# Minibinder design against a DUF3887 domain-containing protein from Microvirga

Target (the sequence may be one domain of the protein): MMLTRRQALAGLAFCLVPATGMALERDTLFNVSTRLVEIYQAGDAAALHGMLSPDLQAQYSPDALASWLREVNAKFGPLQRISLPISGTRAYAIFAAYFERAPSDMFLELDPQGRVVVWTLKNDSGAVALRKR

Starting design, a minibinder: SELLERLRALLDERDPAEQRRRARRIAEFIVERYGVDADRDDDGVADPELGDQLYWLHRALQEFADDGAARPHPLRDERKTVRAMLERLAAQ

The predicted pose of the binder on its target:
Amino acid sequence: MMLTRRQALAGLAFCLVPATGMALERDTLFNVSTRLVEIYQAGDAAALHGMLSPDLQAQYSPDALASWLREVNAKFGPLQRISLPISGTRAYAIFAAYFERAPSDMFLELDPQGRVVVWTLKNDSGAVALRKR
Amino acid sequence: SELLERLRALLDERDPAEQRRRARRIAEFIVERYGVDADRDDDGVADPELGDQLYWLHRALQEFADDGAARPHPLRDERKTVRAMLERLAAQ
């Protein structure tokens, strides 16, 4: 994928870590987080699969994601809403996820194409994650 | 700050239609006052992370204004997060 002019300029300003995290539009994290809430509420494993990075798509079949969504629903219950991002960048953020049973911490990380590479939910009772490995 | 006062007024509003109207006006105010934009990295906010957070707040308000029946009230349980953001903005 070609870098935008803005992304290239940001990379030139910082020599150590710079270029990769600036590929995403400001909208992308918000749109993905909102879509993940809808996907969870619908239990839509096929849609979840389409949101994942190619590496995660290879790691998780749609059937594996259906099982994962059932596990998360059993542990966390109905999801009502998420917060605004509490901390992060355009590539990753922490949210409060408001499940009917109890709030949890939600971590979301995207690759430069806006696809999910990490989705983690954690509260005092347990944790689940979609991630490489 | 004026943003905080507008957000507080939205929180106090009980009429659903007026909630949506207030949310739309606040979303417009954020764009006009701070210059936040989906495609820009150089808005009127010195801290890039805070600029992104203001943009995301603007998006939540606009989506609530457009479809409040389908979208949660953006400020109901977010007062601490929004206050922290506004305090950082005021410190710039």
């Amino acid at each position: 994928m070609m870098l935008t002019r803005r992304q290239a300029l940001a990379g030139l300003a910082f020599c150590l870590v710079p270029a990769t995290g600036m590929a995403l539009e400001r909208d992308t994290l918000f749109n993905v987080s909102t879509r993940l809430v809808e996907i969870y509420q619908a239990g839509d494993a096929a849609a979840l699969h389409g949101m994942l990075s190619p590496d995660l798509q290879a790691q998780y079949s749609p059937d594996a994601l259906a099982s994962w969504l059932r596990e998360v629903n059993a542990k966390f219950g109905p999801l009502q809403r998420i917060s605004l991002p509490i901390s992060g960048t355009r590539a990753y953020a922490i949210f409060a996820a408001y499940f009917e049973r109890a709030p949890s911490d939600m971590f979301l990380e995207l690759d430069p194409q806006g696809r999910v590479v990490v989705w983690t939910l954690k509260n005092d009772s347990g944790a689940v994650a979609l991630r490489k490995r | 700050s004026e943003l905080l006062e507008r957000l507080r007024a939205l929180l106090d509003e009980r009429d659903p239609a007026e909630q949506r109207r207030r949310a739309r006006r606040i979303a417009e105010f954020i764009v006009e006052r701070y210059g936040v934009d989906a495609d820009r990295d150089d808005d009127g906010v010195a801290d890039p992370e805070l600029g992104d957070q203001l943009y995301w707040l603007h998006r939540a308000l606009q989506e609530f204004a457009d479809d409040g029946a389908a979208r949660p009230h953006p400020l109901r349980d977010e007062r601490k997060t929004v206050r922290a953001m506004l305090e950082r903005l005021a410190a710039q």

The structures and the rankings described here both come from computation; nothing was measured at the bench.

## 1. Y55K + E63I

Both mutations sat in the binder's helix 3 and were made on the starting design, the first current lead. The pair ranked worse, so the lead was unchanged. Y55K replaced an aromatic ring with a flexible positive charge, while E63I replaced a negative charge with a greasy branched side chain. Neither the lead nor this design gave a predicted complex firm enough to read contacts from, so the drop can't be traced to either mutation.

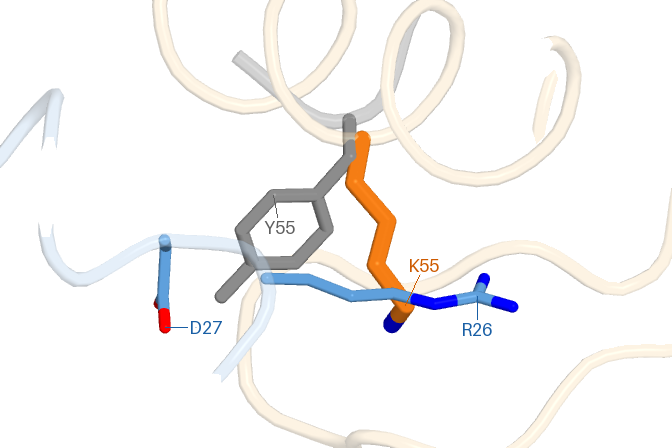
Close-up of Y55K with target residues R26 and D27; the old side chain is gray, the new one orange and the target's residues blue. The close-ups each come from a single predicted structure, whose polar contacts are dashed; some don't hold up in repeat predictions, and the text doesn't count them.

## 2. D43F + V82T

D43F changed a loop residue from acidic to aromatic, and V82T made a helix 4 residue more polar at similar size. The design was expected to be a weaker binder than the starting design, which stayed the lead. The placement on the target was still too uncertain to show what either residue did. One possibility is that losing the negative charge at 43 mattered, but the pairing leaves this open.

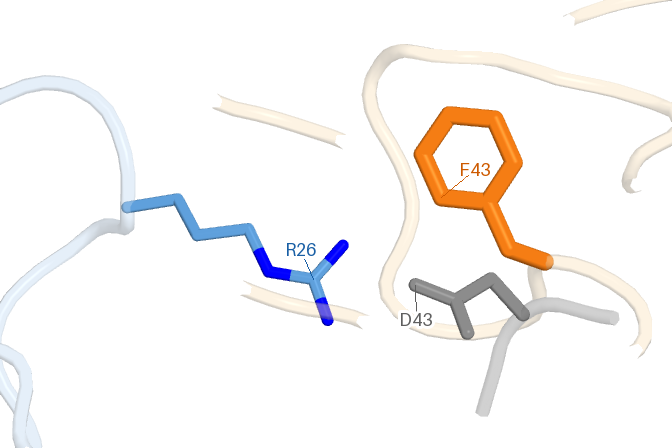
Close-up of D43F with target residue R26.

## 3. A38Y + Y55E

A38Y put a large aromatic side chain in the loop before helix 3, and Y55E swapped helix 3's tyrosine for an acid. The predicted effect was negative, and neither mutation was kept. Position 55 had now lost its ring to a positive charge and to a negative one, each time in a design that ranked worse. That hints that the ring is useful, though both designs carried a second mutation and neither had a dependable pose.

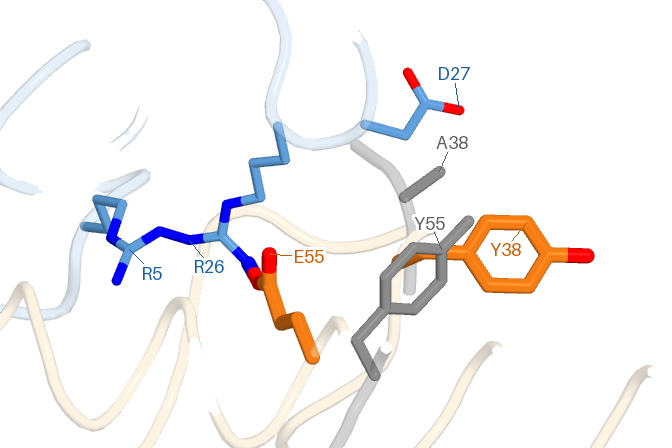
Close-up of Y55E and A38Y with target residues R5, R26 and D27.

## 4. E49S + E78A

Two acids were removed, one from helix 3 (E49S) and one from the loop leading into helix 4 (E78A). This design also ranked worse than the starting design, which remained the lead. Serine keeps some polarity, whereas alanine keeps neither charge nor hydrogen-bonding ability. With no reliable contacts before or after, the two losses can't be told apart.

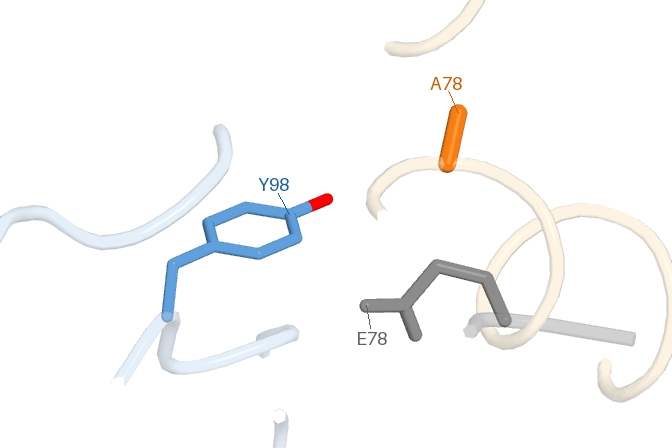
Close-up of E78A, with the old binder laid onto the new pose and target residue Y98 drawn.

## 5. L86R

This single mutation replaced a greasy leucine in helix 4 with a positively charged arginine. It was predicted to be beneficial, and L86R became the current lead. The complex could now be modelled with enough confidence to read its interface, yet R86 itself held no lasting contact with the target. The contacts therefore don't explain the gain.

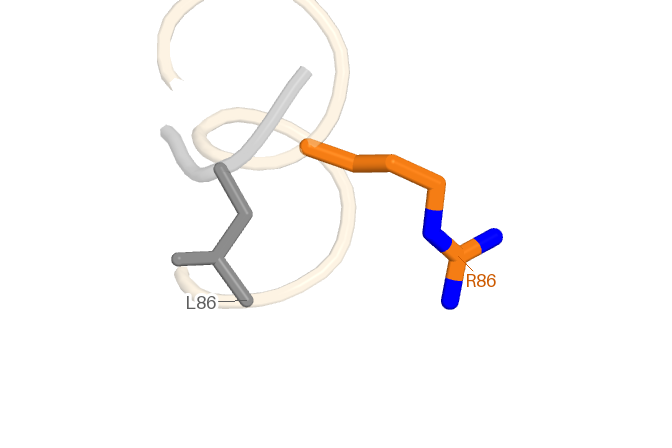
Close-up of L86R, with the old binder laid onto the new pose and no target residue close enough to be drawn.

## 6. D77S + K80E

On the L86R lead, D77S removed a loop acid and K80E reversed a charge in helix 4. The design ranked worse and was dropped. In the lead, D77 formed a salt bridge with the target's R81, touched Y98 and bonded to Y98 through its own backbone. S77 kept both links to Y98 but lost the charge pairing. At 80, the glutamate still rested against the target's I86, as the lysine had. The lost salt bridge and the reversed charge are both candidates, and this pair doesn't separate them.

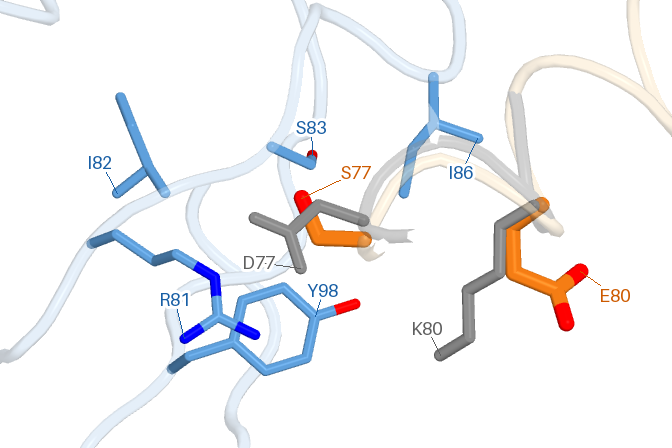
Close-up of D77S and K80E, with the old binder laid onto the new pose and target residues R81, I82, S83, I86 and Y98 drawn.

## 7. Q53H + D77P

Q53H introduced a ring in helix 3, and D77P put a proline in the loop. Together they were predicted to be neutral, and the L86R lead stayed. Q53 had used its side chain to hydrogen-bond to the backbone of the target's I86; H53 bonded to the backbone of G88 instead and lay against P85 and S87. P77 kept only loose contact with R81 and Y98. Elsewhere, the binder's W56 gained contact with R90, while E78 lost a hydrogen bond to the backbone of L84. New contacts may have offset lost ones.

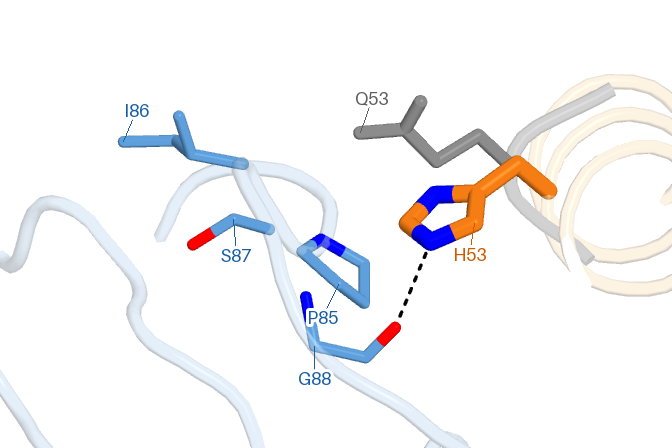
Close-up of Q53H with target residues P85, I86, S87 and G88.

## 8. R40W

R40W replaced a charged loop residue with a bulky aromatic one. It ranked worse than the L86R lead, and with no second mutation the drop belongs to this change. R40 had made only glancing contact with the target's R26 and R90, and with tryptophan the pose was no longer dependable. The likely inference is that this loop has little use for a large, rigid ring.

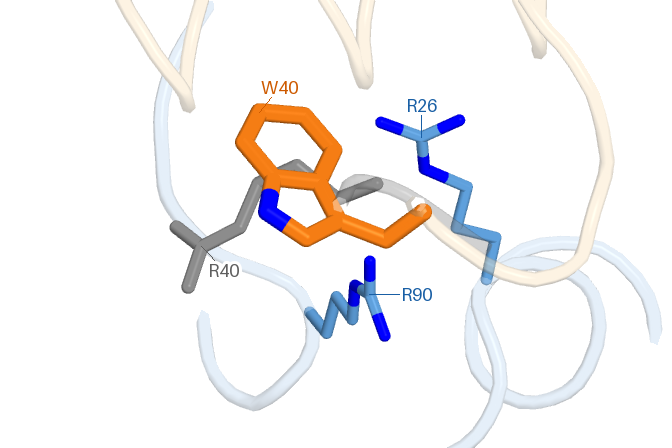
Close-up of R40W, with the variant laid onto the earlier design's pose and target residues R26 and R90 drawn.

## 9. Q53N + D77S

Q53N shortened a helix 3 amide, and D77S again replaced the loop acid with a small polar residue. The design ranked better than the L86R lead, and both mutations were carried forward. N53 hydrogen-bonded to the backbone of the target's G88 rather than that of I86. S77 gave up the salt bridge with R81 but touched I86 and kept its backbone bond to Y98. The binder also shifted: R59 moved from a bond with N31 to contact with L84, and H73 reached P103. Asparagine's retained polarity may suit the exposed target backbone, but the gain belongs to the pair.

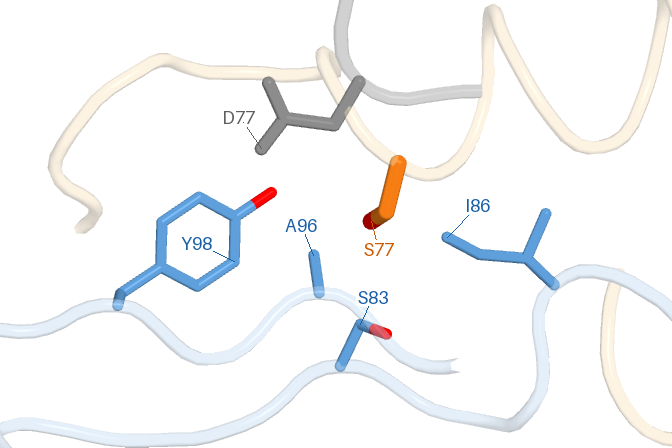
Close-up of D77S, with the old binder laid onto the new pose and target residues S83, I86, A96 and Y98 drawn.

## 10. D41E + K80E

D41E lengthened a loop acid by one carbon, and K80E reversed the helix 4 charge. The design ranked far worse, so the lead kept D41 and K80. D41 had no lasting contact, but K80 lay against the target's I86 and formed a salt bridge with D105. No dependable pose survived the mutations. A glutamate at 80 would be expected to repel D105 rather than pair with it, a plausible reason for the loss.

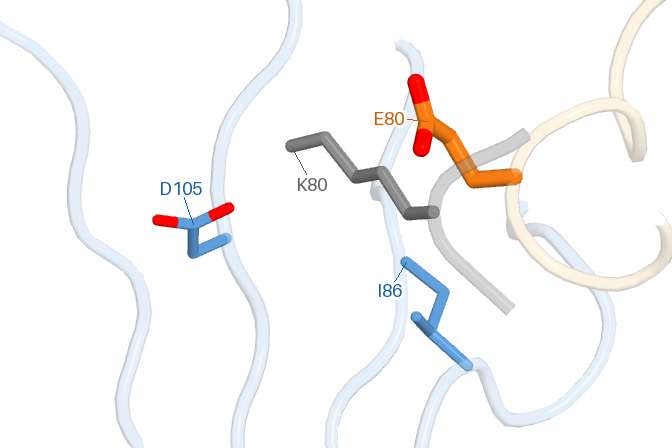
Close-up of K80E with target residues I86 and D105.

## 11. W56E + R76Y

W56E replaced a large helix 3 aromatic with an acid, and R76Y put an aromatic in place of a charged loop residue. The predicted effect was strongly negative, and the lead stood. W56 had lain against the target's P85 and T89 and hydrogen-bonded to the backbone of R26, while R76 had touched P103. The modelled placement became unreliable. Glutamate can't supply the broad greasy surface of tryptophan, which probably contributed, although R76Y may have added to the damage.

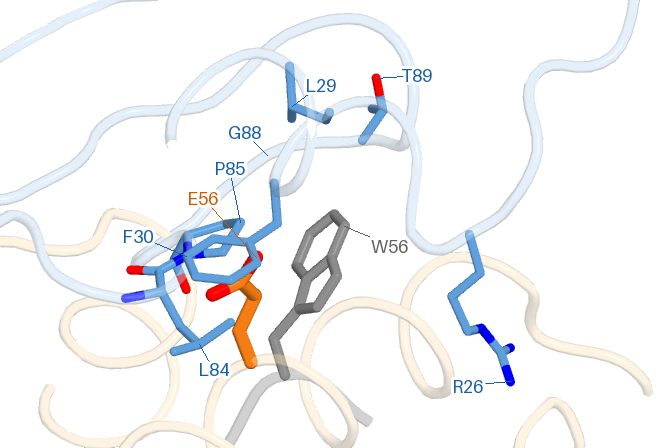
Close-up of W56E, with the variant laid onto the earlier design's pose and target residues R26, L29, F30, L84, P85, G88 and T89 drawn.

## 12. D52N + K80D

D52N neutralized a helix 3 acid, and K80D put a short acid in helix 4. The design was expected to be a weaker binder than the lead, which stayed in place. D52 had formed salt bridges with the target's R26 and R90; N52 instead bonded to the backbone of G88 and touched T89. D80 lost both the contact with I86 and the salt bridge with D105. The pose moved, bringing W56 against D27 and F30 but costing R59 its contact with L84. Losing the positive charge opposite D105 is a reasonable suspect, though D52N was changed too.

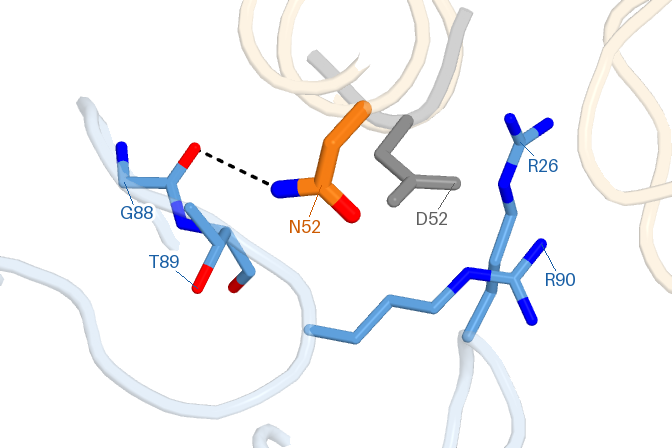
Close-up of D52N with target residues R26, G88, T89 and R90.

## 13. E49L + A84L

Both mutations installed leucine, E49L in helix 3 and A84L in helix 4. The pair ranked far worse and was not kept. E49 had rested against the target's T89, and the small A84 had only brushed S87. Neither leucine had a position that could be trusted. Added greasy bulk may fit poorly beside these polar target residues, but the two sites weren't tested separately.

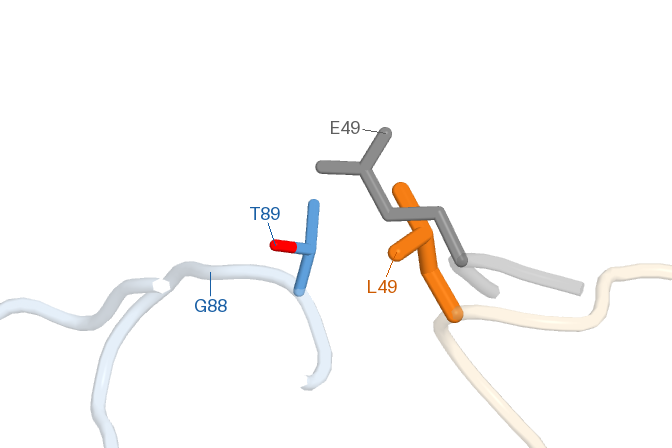
Close-up of E49L with target residues G88 and T89.

## 14. R40M + S77D

R40M replaced a charged loop residue with a greasy, flexible one, and S77D restored the acid of earlier leads. This design ranked far worse, leaving R40 and S77 in the lead. D77 did recover its salt bridge with the target's R81 and its contact with Y98, and M40 formed a backbone hydrogen bond to R26. The shifted pose lost R59's contact with L84 and H73's with P103, but W56 gained L29 and R59 regained N31. These exchanges don't account for so large a drop.

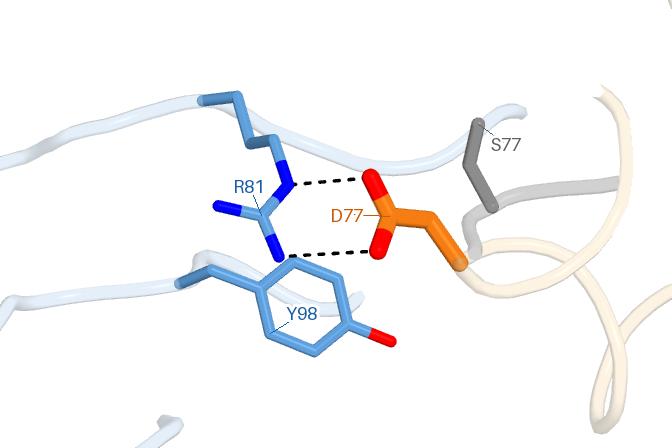
Close-up of S77D, with the old binder laid onto the new pose and target residues R81 and Y98 drawn.

## 15. D41E + K80R

D41E lengthened the loop acid again, while K80R kept the positive charge in helix 4. The pair ranked better, and both mutations joined the lead. E41 formed a salt bridge with the target's R90, which D41 had not reached. R80 kept the lysine's contact with I86 and its salt bridge with D105, and D52 gained a hydrogen bond to the backbone of R90. Design 10 made the same D41E change on the same lead, so the contrast favors arginine over glutamate at 80, in keeping with the charge of D105.

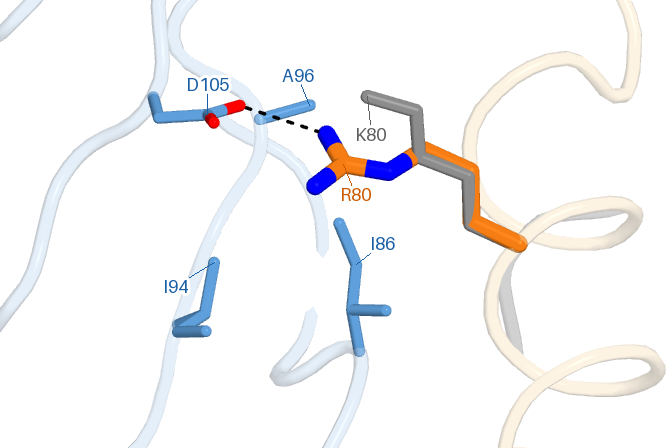
Close-up of K80R with target residues I86, I94, A96 and D105.

## 16. E41D + P48Y

E41D returned the loop acid to its shorter form, and P48Y placed a bulky aromatic in helix 3. The design ranked far worse, so E41 and P48 stayed. E41 had paired with the target's R90; P48 had no lasting contact. The new pose couldn't be trusted. Earlier leads carried D41, so the shorter acid alone seems an unlikely cause of so large a loss. Tyrosine's bulk at 48 is a possible culprit, but not an isolated one.

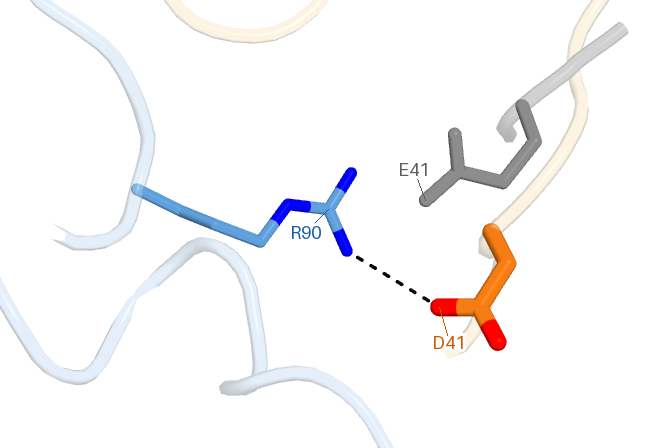
Close-up of E41D with target residue R90.

## 17. D52S + E78N

D52S and E78N each replaced an acid with a neutral polar residue, in helix 3 and in the loop before helix 4. The design ranked far better than the lead and replaced it, carrying both mutations forward. S52 gave up D52's links to the target's R26 and R90 for a hydrogen bond to the backbone of G88. N78 bonded to the backbone of L84 and lay against it, where E78 had no lasting contact. After a shift in pose, E49 bonded to S87 and the backbone of G88, and R40's backbone bonded to R90. Small neutral polar groups may suit this exposed backbone, but the credit is shared.

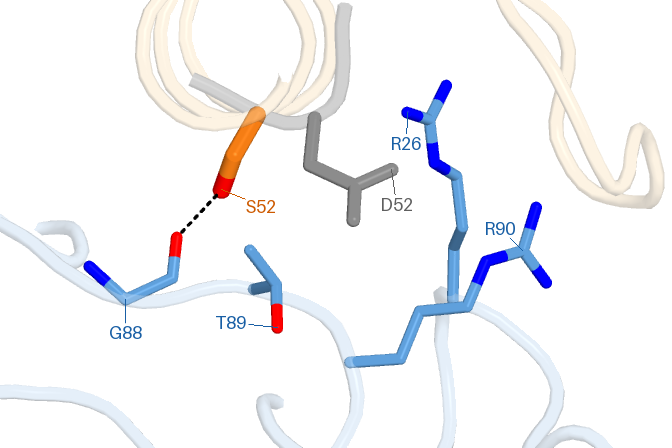
Close-up of D52S with target residues R26, G88, T89 and R90.

## 18. T81S + A84E

T81S trimmed a methyl group in helix 4, and A84E put a longer, charged side chain one turn further along. The design ranked far worse, and the lead kept T81 and A84. S81 still hydrogen-bonded to the backbone of the target's L84 and P85, but lost threonine's contact with the side chains of P85 and I86. E84 lay against I86, while E49 lost its bond to S87. Less greasy contact at 81 and a charge against I86 are both plausible causes.

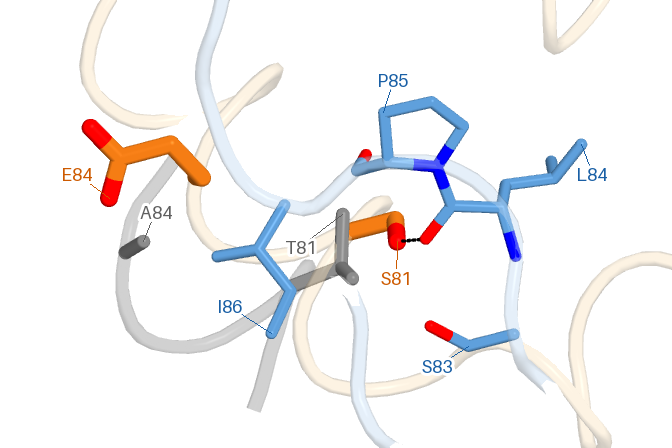
Close-up of T81S and A84E with target residues S83, L84, P85 and I86.

## The final lead

The best design overall was design 17, which carried D41E, Q53N, D52S, D77S, E78N, K80R and L86R. It ranked far better than the starting design, and its interface was modelled with confidence.

Final design: SELLERLRALLDERDPAEQRRRARRIAEFIVERYGVDADREDDGVADPELGSNLYWLHRALQEFADDGAARPHPLRSNRRTVRAMRERLAAQ

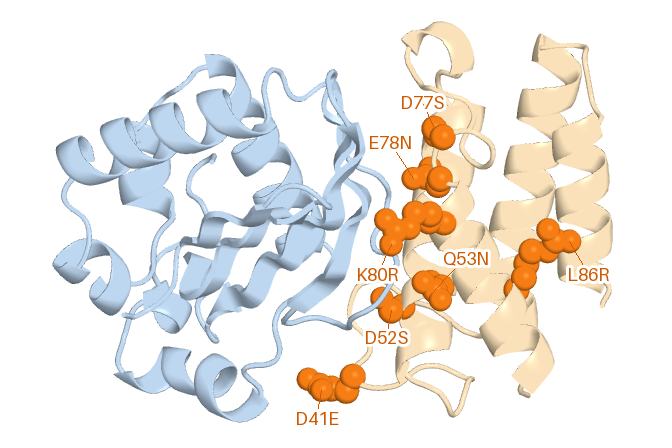
The whole final complex, with the target pale blue, the binder pale orange and the side chains that differ from the start shown as orange spheres.

## What this target wants from a binder

The predictions favor a binder whose helix 3 presents W56 to the greasy patch around the target's F30, L84 and P85. Y55 belongs beside it, touching R26 and bonding to D27; both designs that replaced it ranked worse, though each carried a second mutation.

Along the target's L84–G88 stretch, the predictions favor polar side chains that can bond to exposed backbone: S52, N53 and N78, with E49 and T81 alongside. Replacing E49 with serine or leucine went badly, always in company. Position 84 is best kept small, since both leucine and glutamate there came with large drops.

Position 80 should be positive, to face D105. Every design with an acid there ranked worse, and arginine did better than glutamate in otherwise matching designs. Its edge over lysine is unproven, because D41E came with it.

Charge pairing isn't always worth pursuing. The salt bridge from D77 to R81 was lost in one improved design and regained in a much poorer one. D43 does pair with R26 in the final pose, and replacing it with phenylalanine ranked worse alongside V82T. R40 is best left alone: tryptophan hurt by itself, and methionine failed in a pair. L86R helped on its own without touching the target, so its benefit remains unexplained.